Side-chain changes in a minibinder against a CH-like domain-containing protein

The target is a CH-like domain-containing protein from the obscura group, possibly just one domain of it.

Target sequence: MSSFRQLNYQQCQTLDQWLLTYGVLLNHRTRHEFSDVLPVARLFNKVHPGRVDLNRYVARNSVALKASNWRIFNARVLKKMNMGLTPKDEDKLARAVEWVQDALLYRLMMTVEEIDDVGQDFSYENSAPKIKKRNQETLM

Starting binder sequence: HLTKAEKRARYRAQIKKNQGYIRTLSGKRETLFGGVKALNAQGKDTEEVKERIKALFRQMIRVLRKKDEATEDIQILEELL

This is the structural model for those sequences.
Amino acid sequence: MSSFRQLNYQQCQTLDQWLLTYGVLLNHRTRHEFSDVLPVARLFNKVHPGRVDLNRYVARNSVALKASNWRIFNARVLKKMNMGLTPKDEDKLARAVEWVQDALLYRLMMTVEEIDDVGQDFSYENSAPKIKKRNQETLM
Amino acid sequence: HLTKAEKRARYRAQIKKNQGYIRTLSGKRETLFGGVKALNAQGKDTEEVKERIKALFRQMIRVLRKKDEATEDIQILEELL
């Protein structure tokens, strides 16, 4: 499962502005800090309160120990959110590979719960194509 | 009772509708993102401004999900052609 793709420019801009709402600015320092899981786990818990038991994680300094933290976080949190990592992804995150960090954080952004649509006008949705799972089954 | 040619014509028409829908959603996304940038540019760090920005993001993420769904539908239809 090569689950991640590099973000395009528009996606990176969106992610940067979204992270600011949680007090996160991506720069050399924060990208290095985010190679360890704990600061990322804190962000996950800010976005989805109560989802992460932060007491499970101890800050690590080596790539091998960071990768172990990512494996634990993957098993206990990410897989349950349908955001599972491969071992290669865990290693890349532990090595602060920036495009993988971006892809993971963008997926977190996309899990943000919609607010209720009361009173919202989406008239263009009435003409939205209806070729979803049901039509796919019919075509098969 | 559709022929293969008729089925393919229906798939192409549906792709065109999805493409129009994606353009509409892209316009909405641009408006919402413009609102986020404008609020951030004000430099006010009040809880009220933060909550307004988060509300805009919730709406924008909904738009992005709909764009992803329509894109997936196009990919499915193109595979059937």

Every structure and binding outcome here comes from computation, not experiment.

1. Problem: What does T24I+R29W+R62M do to the starting binder? Solution: The variant is predicted to bind more tightly, and it becomes the parent, the design on which further changes are made. Binder W29 keeps arginine's contact with target Q10 and hydrogen bond to T14, while also reaching Q13. Binder M62 gives up a salt bridge to target D117 and rests against E114 and V118. The binder's position 24 has no lasting contact either way. As the binder shifts, its M60 and L64 meet target T14, though its N40 loses a hydrogen bond to target Q17. The broad tryptophan ring may help, but its effect is not isolated.

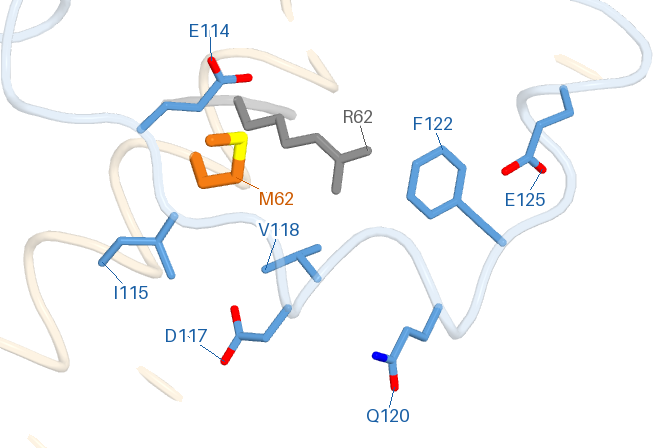
R62M near target E114, D117 and V118, with the old side chain gray, the new one orange and target residues blue. The close-ups each come from a single predicted structure, whose polar contacts are dashed; some don't hold up in repeat predictions, and the text doesn't count them.

2. Problem: How does S26L+I61P+R65M compare with this parent? Solution: It brings a large predicted loss. Binder I61 sits against target M109, M110 and V112, whereas proline only grazes that area and probably distorts the binder's second helix. Binder M65 cannot make arginine's hydrogen bonds to the target backbone at M110 and V112. Closer packing of binder L26 against target Q10 evidently does not compensate.

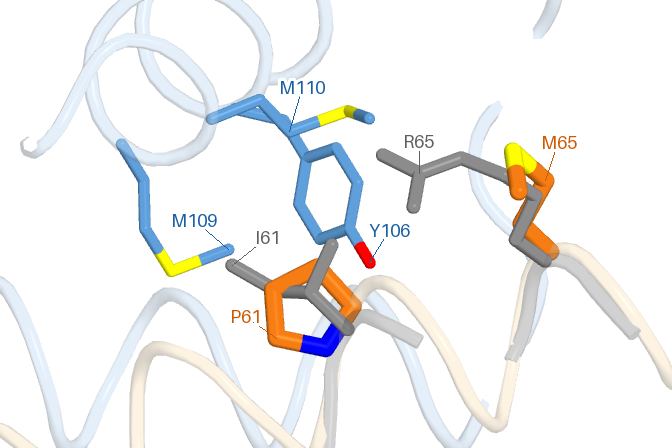
I61P and R65M near target Y106, M109 and M110, with the old binder laid onto the new pose.

3. Problem: What follows from Q75E alone? Solution: Predicted binding stays about the same, and the parent is kept. A hydrogen bond to target R5 becomes a salt bridge, while binder K66 leaves target F122. Pairing charges need not add much where a polar contact already exists.

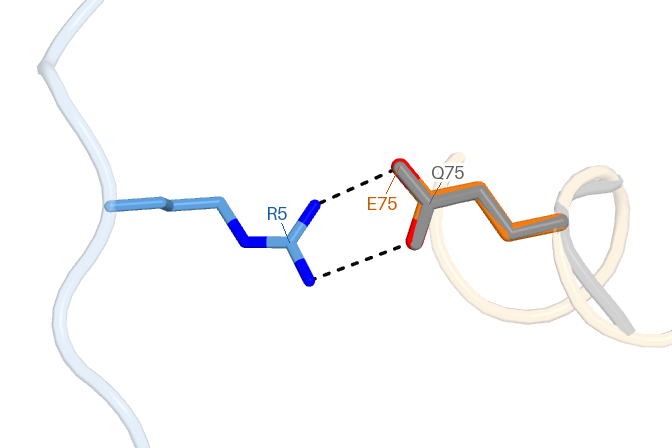
Q75E beside target R5, with the old binder laid onto the new pose.

4. Problem: How does Y21E+M62L+L64T fare? Solution: The modelled interface deteriorates sharply. Binder L64 spans target Q10, Q11, T14, Y106 and M110; the smaller threonine hydrogen-bonds to T14 but no longer reaches Q10 or Q11. Binder E21 loses tyrosine's contact with target Y124, and binder L62 only brushes target E114. Thinner packing is a likely cause, though the blame cannot be divided among the changes.

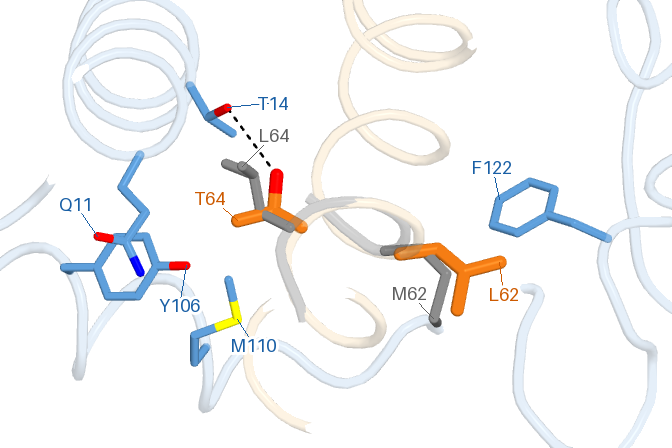
L64T and M62L with target Q11, T14, Y106 and M110, the old binder laid onto the new pose.

5. Problem: What is the effect of K28L+W29L+K66M? Solution: This variant is predicted to bind far more weakly. The salt bridge from binder K28 to target D121 disappears, as does the contact of binder K66 with target F122. Binder L29 still meets target Q10, but it misses Q13 and has no ring NH to donate a hydrogen bond to T14. Nonpolar side chains seem poor substitutes in this combination.

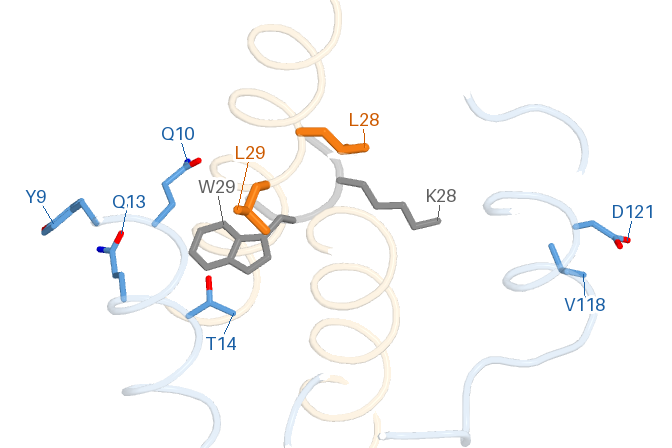
W29L and K28L with target Q10, Q13, T14 and D121.

6. Problem: Where does A5E+E69N+I76A leave the design? Solution: The predicted effect is neutral, so the parent stands. Binder position 5 stays clear of the target, binder N69 skims target R134, and shortening binder I76 loosens its contact with target I131. These contacts appear peripheral.

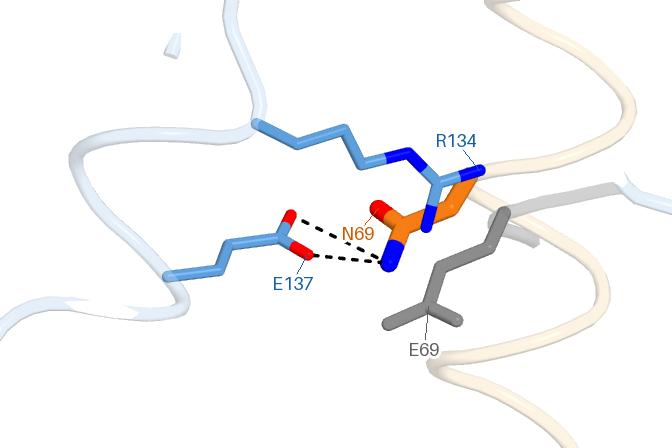
E69N near target R134 and E137.

7. Problem: What happens with I61T? Solution: The change is computed to be unfavorable. Threonine retains contact with target M109 and M110 but loses V112, and binder L64 slips off target Q11. Threonine branches as isoleucine does, yet it is shorter and carries a hydroxyl, which probably suits this hydrophobic patch less well.

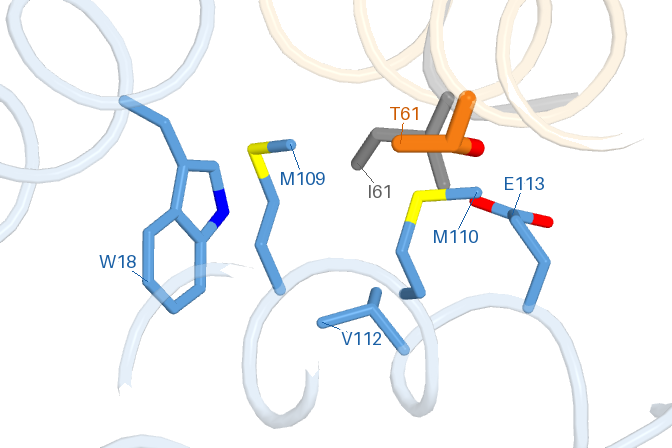
I61T beside target M109, M110 and V112.

8. Problem: How does the interface respond to K28I+D68S+E69N? Solution: The predicted effect is strongly negative. Binder D68 hydrogen-bonds to target Q11 and Y106, and the shorter serine holds neither. Binder I28 cannot keep lysine's salt bridge to target D121. With binder position 69 making no firm contact before or after, the lost polar links are the likelier causes.

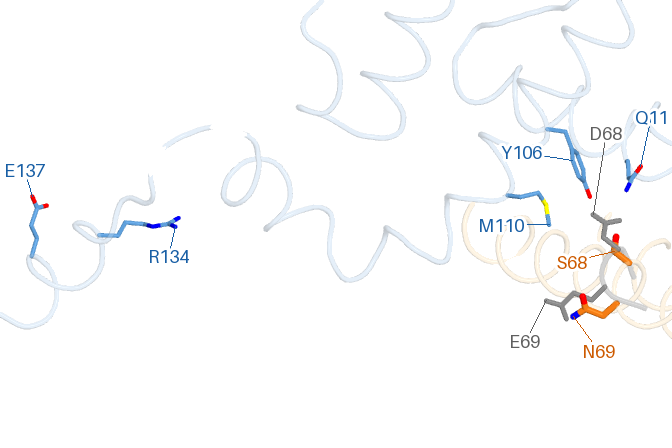
D68S and E69N with target Q11, Y106 and R134.

9. Problem: What comes of L77P? Solution: The predicted loss is large, and the variant cannot be placed reliably on the target. Binder L77 lies against target I131 in the parent. Proline lacks the backbone NH that a helix uses for hydrogen bonding, so it may disrupt the end of the second helix, but there are no trustworthy new contacts to compare.

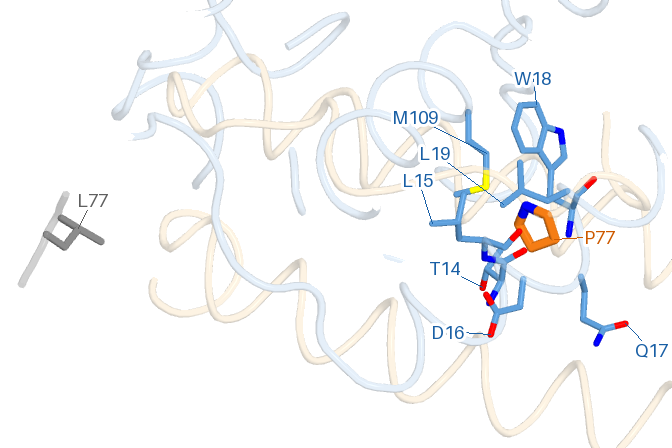
L77P with the variant laid onto the parent's pose, and target T14, Q17, W18 and M109 among the residues drawn.

10. Problem: What does M62R do? Solution: The modelled interface improves, and this variant becomes the parent. Methionine leans on target E114 and V118, whereas arginine forms salt bridges with target E114, D116 and E125. Binder R65 also gains a salt bridge to target E114. Positive charge plausibly suits this acidic stretch. Since arginine is the starting residue here, the advance over the starting binder now rests on T24I, R29W or both.

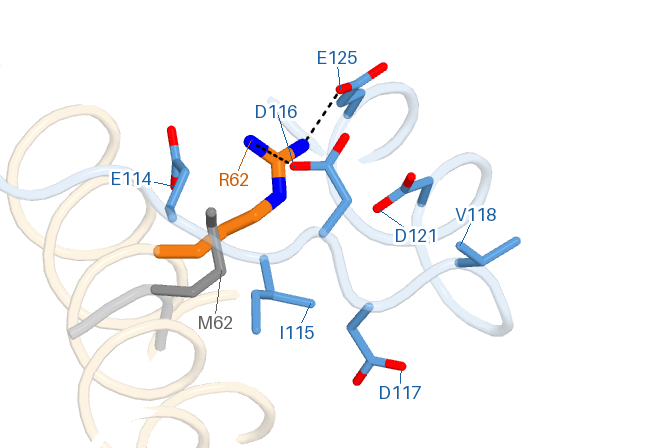
M62R among target E114, D116, V118 and E125.

11. Problem: How does Y21M compare with the new parent? Solution: Predicted binding is essentially unchanged, and the change is left behind. The tyrosine only grazes target Y124, E125 and A128, and methionine has no lasting partner. Binder R65 loses its salt bridge to target E114 at no evident cost.

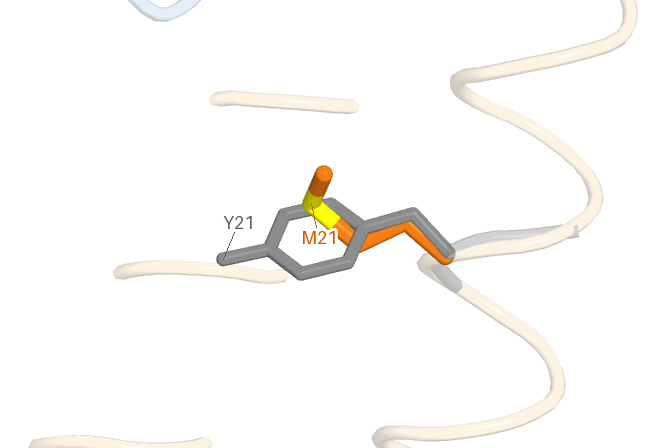
Y21M with the old binder laid onto the new pose and no target residue near enough to draw.

12. Problem: What results from W29L+R65M+D73V? Solution: The variant is predicted to bind more weakly. Binder L29 again lacks tryptophan's contacts with target Q13 and T14. Binder M65 lies against target M110 and E113, but forfeits the hydrogen bond to the M110 backbone and the salt bridge to E114. Binder position 73 stays out of contact, so the other two changes probably account for the result.

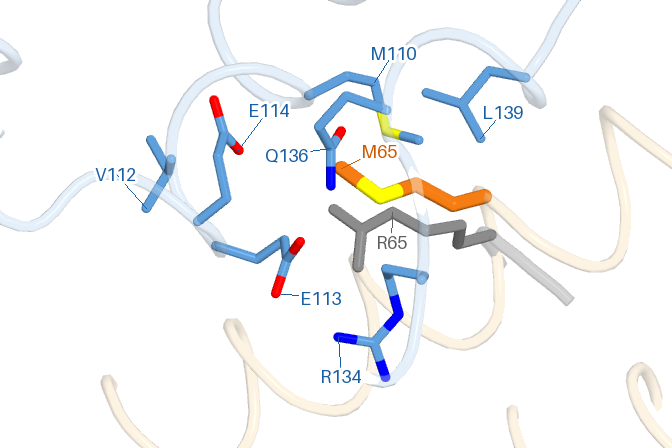
R65M near target M110, E113 and E114.

13. Problem: What does E69N do by itself? Solution: It is computed to be neutral and is not carried forward. A salt bridge to target K133 gives way to packing and hydrogen bonding with neighboring R134, apparently an even trade.

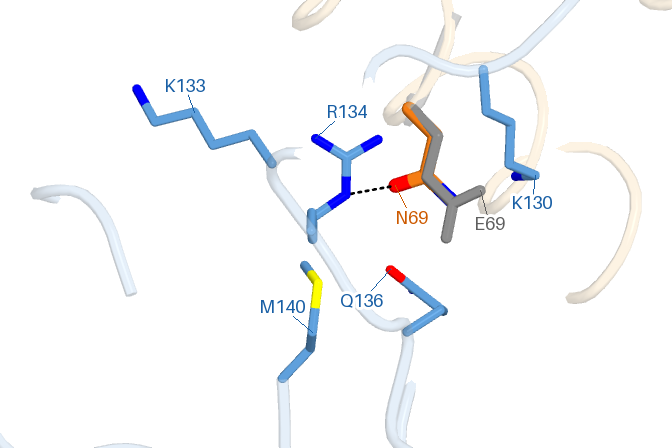
E69N beside target K133 and R134.

14. Problem: How does F57L fare? Solution: It gives a predicted gain, and the variant becomes the parent. Phenylalanine contacts target T14, Q17, W18 and T21, while leucine keeps only Q17, so local contacts do not explain the result. The smaller side chain may let the binder settle differently: its W29 now reaches target Y9, its E30 hydrogen-bonds to target Q10, and its V36 meets target Q17. In exchange, binder F33 leaves target Q17 and binder L64 leaves target M110.

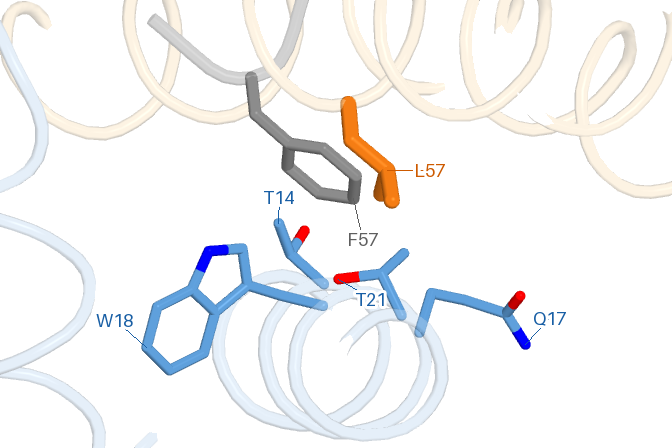
F57L with target T14, Q17, W18 and T21.

15. Problem: What happens when this parent takes Y11S? Solution: The modelled interface holds level, and the parent is retained. Neither side chain has a persistent target contact, which probably explains why the ring is dispensable.

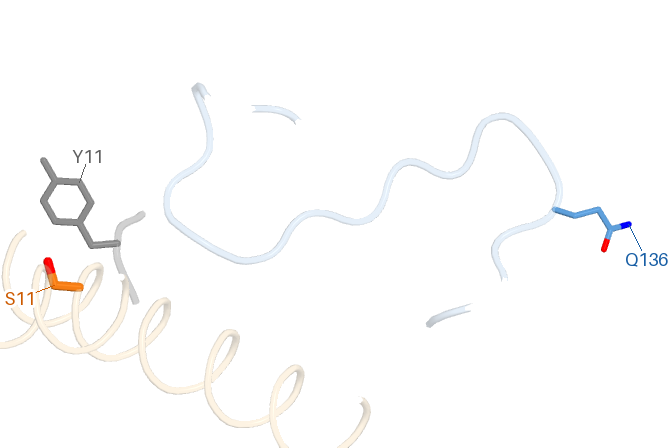
Y11S near target Q136.

16. Problem: What is the effect of E30T? Solution: There is no clear predicted gain or loss, and the glutamate stays. Its hydrogen bond to target Q10 dwindles to a glancing contact with threonine, suggesting that this bond contributes little.

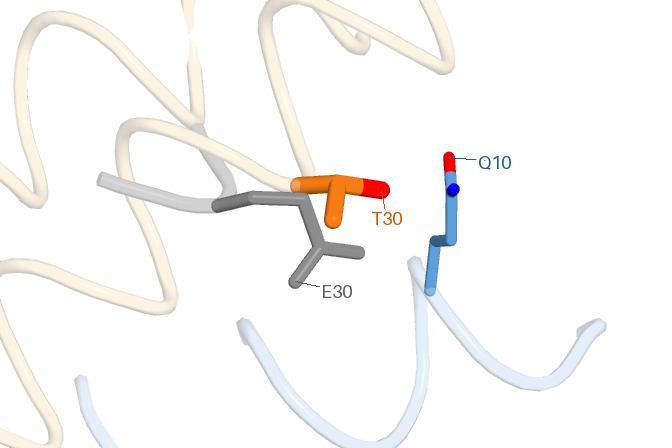
E30T beside target Q10.

17. Problem: Where does L57Y lead? Solution: The predicted effect is negative. Tyrosine contacts target Q17 as leucine does, but the binder moves: its V36 and N40 lose target Q17, and its K54 loses target T21. New contacts with target M110 and E113 apparently do not make up for this. Leucine outranks both aromatic residues tried here, perhaps because a ring hinders the seating of nearby side chains.

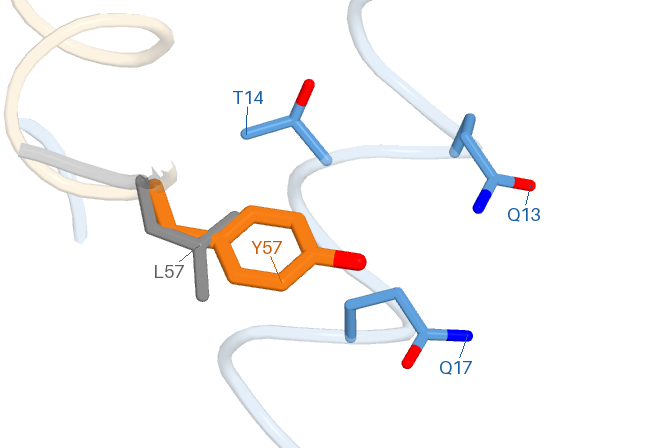
L57Y near target Q13, T14 and Q17, with the old binder laid onto the new pose.

18. Problem: What follows from Y21R? Solution: The variant is predicted to bind about as tightly as the parent, which is kept. Tyrosine only brushes target F122, and arginine finds no stable partner, so the added charge seems to go unused.

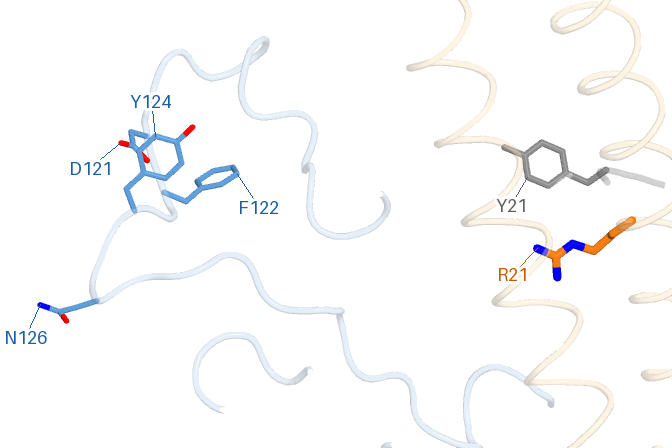
Y21R with target D121, F122 and Y124.

19. Problem: How does S26N+Q75E+I76A compare? Solution: The computed outcome is again a tie, and the parent stands. Binder position 26 skims target Q10 with either side chain, and binder position 76 remains out of contact. Binder E75 turns the hydrogen bond with target R5 into a salt bridge, while binder E30 releases target Q10. Both events also accompany neutral results in earlier variants.

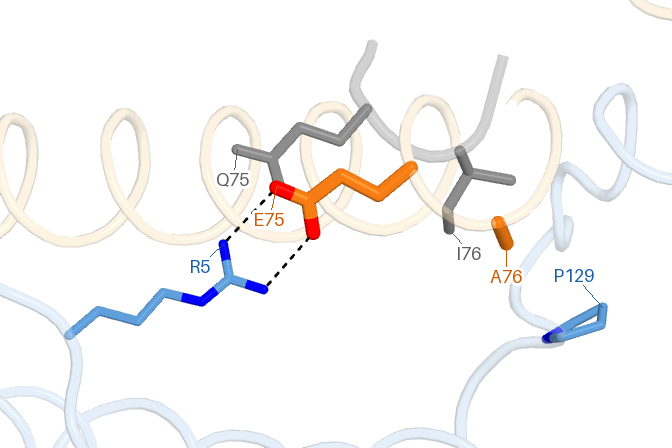
Q75E and I76A with target R5 and P129.

The best design overall is variant 14, which differs from the start by T24I+R29W+F57L. It is predicted to bind far more tightly than the starting binder, and its interface is modelled with confidence.

Final binder sequence: HLTKAEKRARYRAQIKKNQGYIRILSGKWETLFGGVKALNAQGKDTEEVKERIKALLRQMIRVLRKKDEATEDIQILEELL

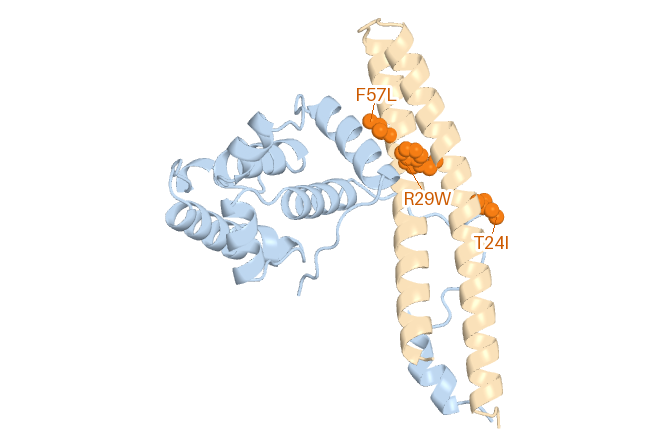
The final complex, with the target pale blue, the binder pale orange and the side chains that differ from the start as orange spheres.

What, then, does this target want from a binder? Along the target helix from Y9 to T21, the predictions favor tryptophan at binder position 29, where it combines broad packing with a hydrogen bond to target T14, although it is only ever changed alongside other residues. They favor leucine over phenylalanine or tyrosine at binder position 57. Nonpolar side chains appear to carry the center, with binder I61 against target M109 and M110, and binder L64 against target T14 and Y106.

Around that center, the predictions favor matched polar groups: binder K28 for target D121, binder R65 for the target's M110 backbone and E114, and binder D68 for target Q11 and Y106, each inferred from combined changes. Arginine outranks methionine at binder position 62 in a direct comparison, though its salt bridges are not among the final model's steady contacts. Binder positions 11, 21, 30, 69 and 75 tolerate the single changes tried. The predictions argue against proline in the second helix, threonine at the nonpolar center, and replacements at binder positions 28, 29, 65 and 68 that give up their polar links to the target.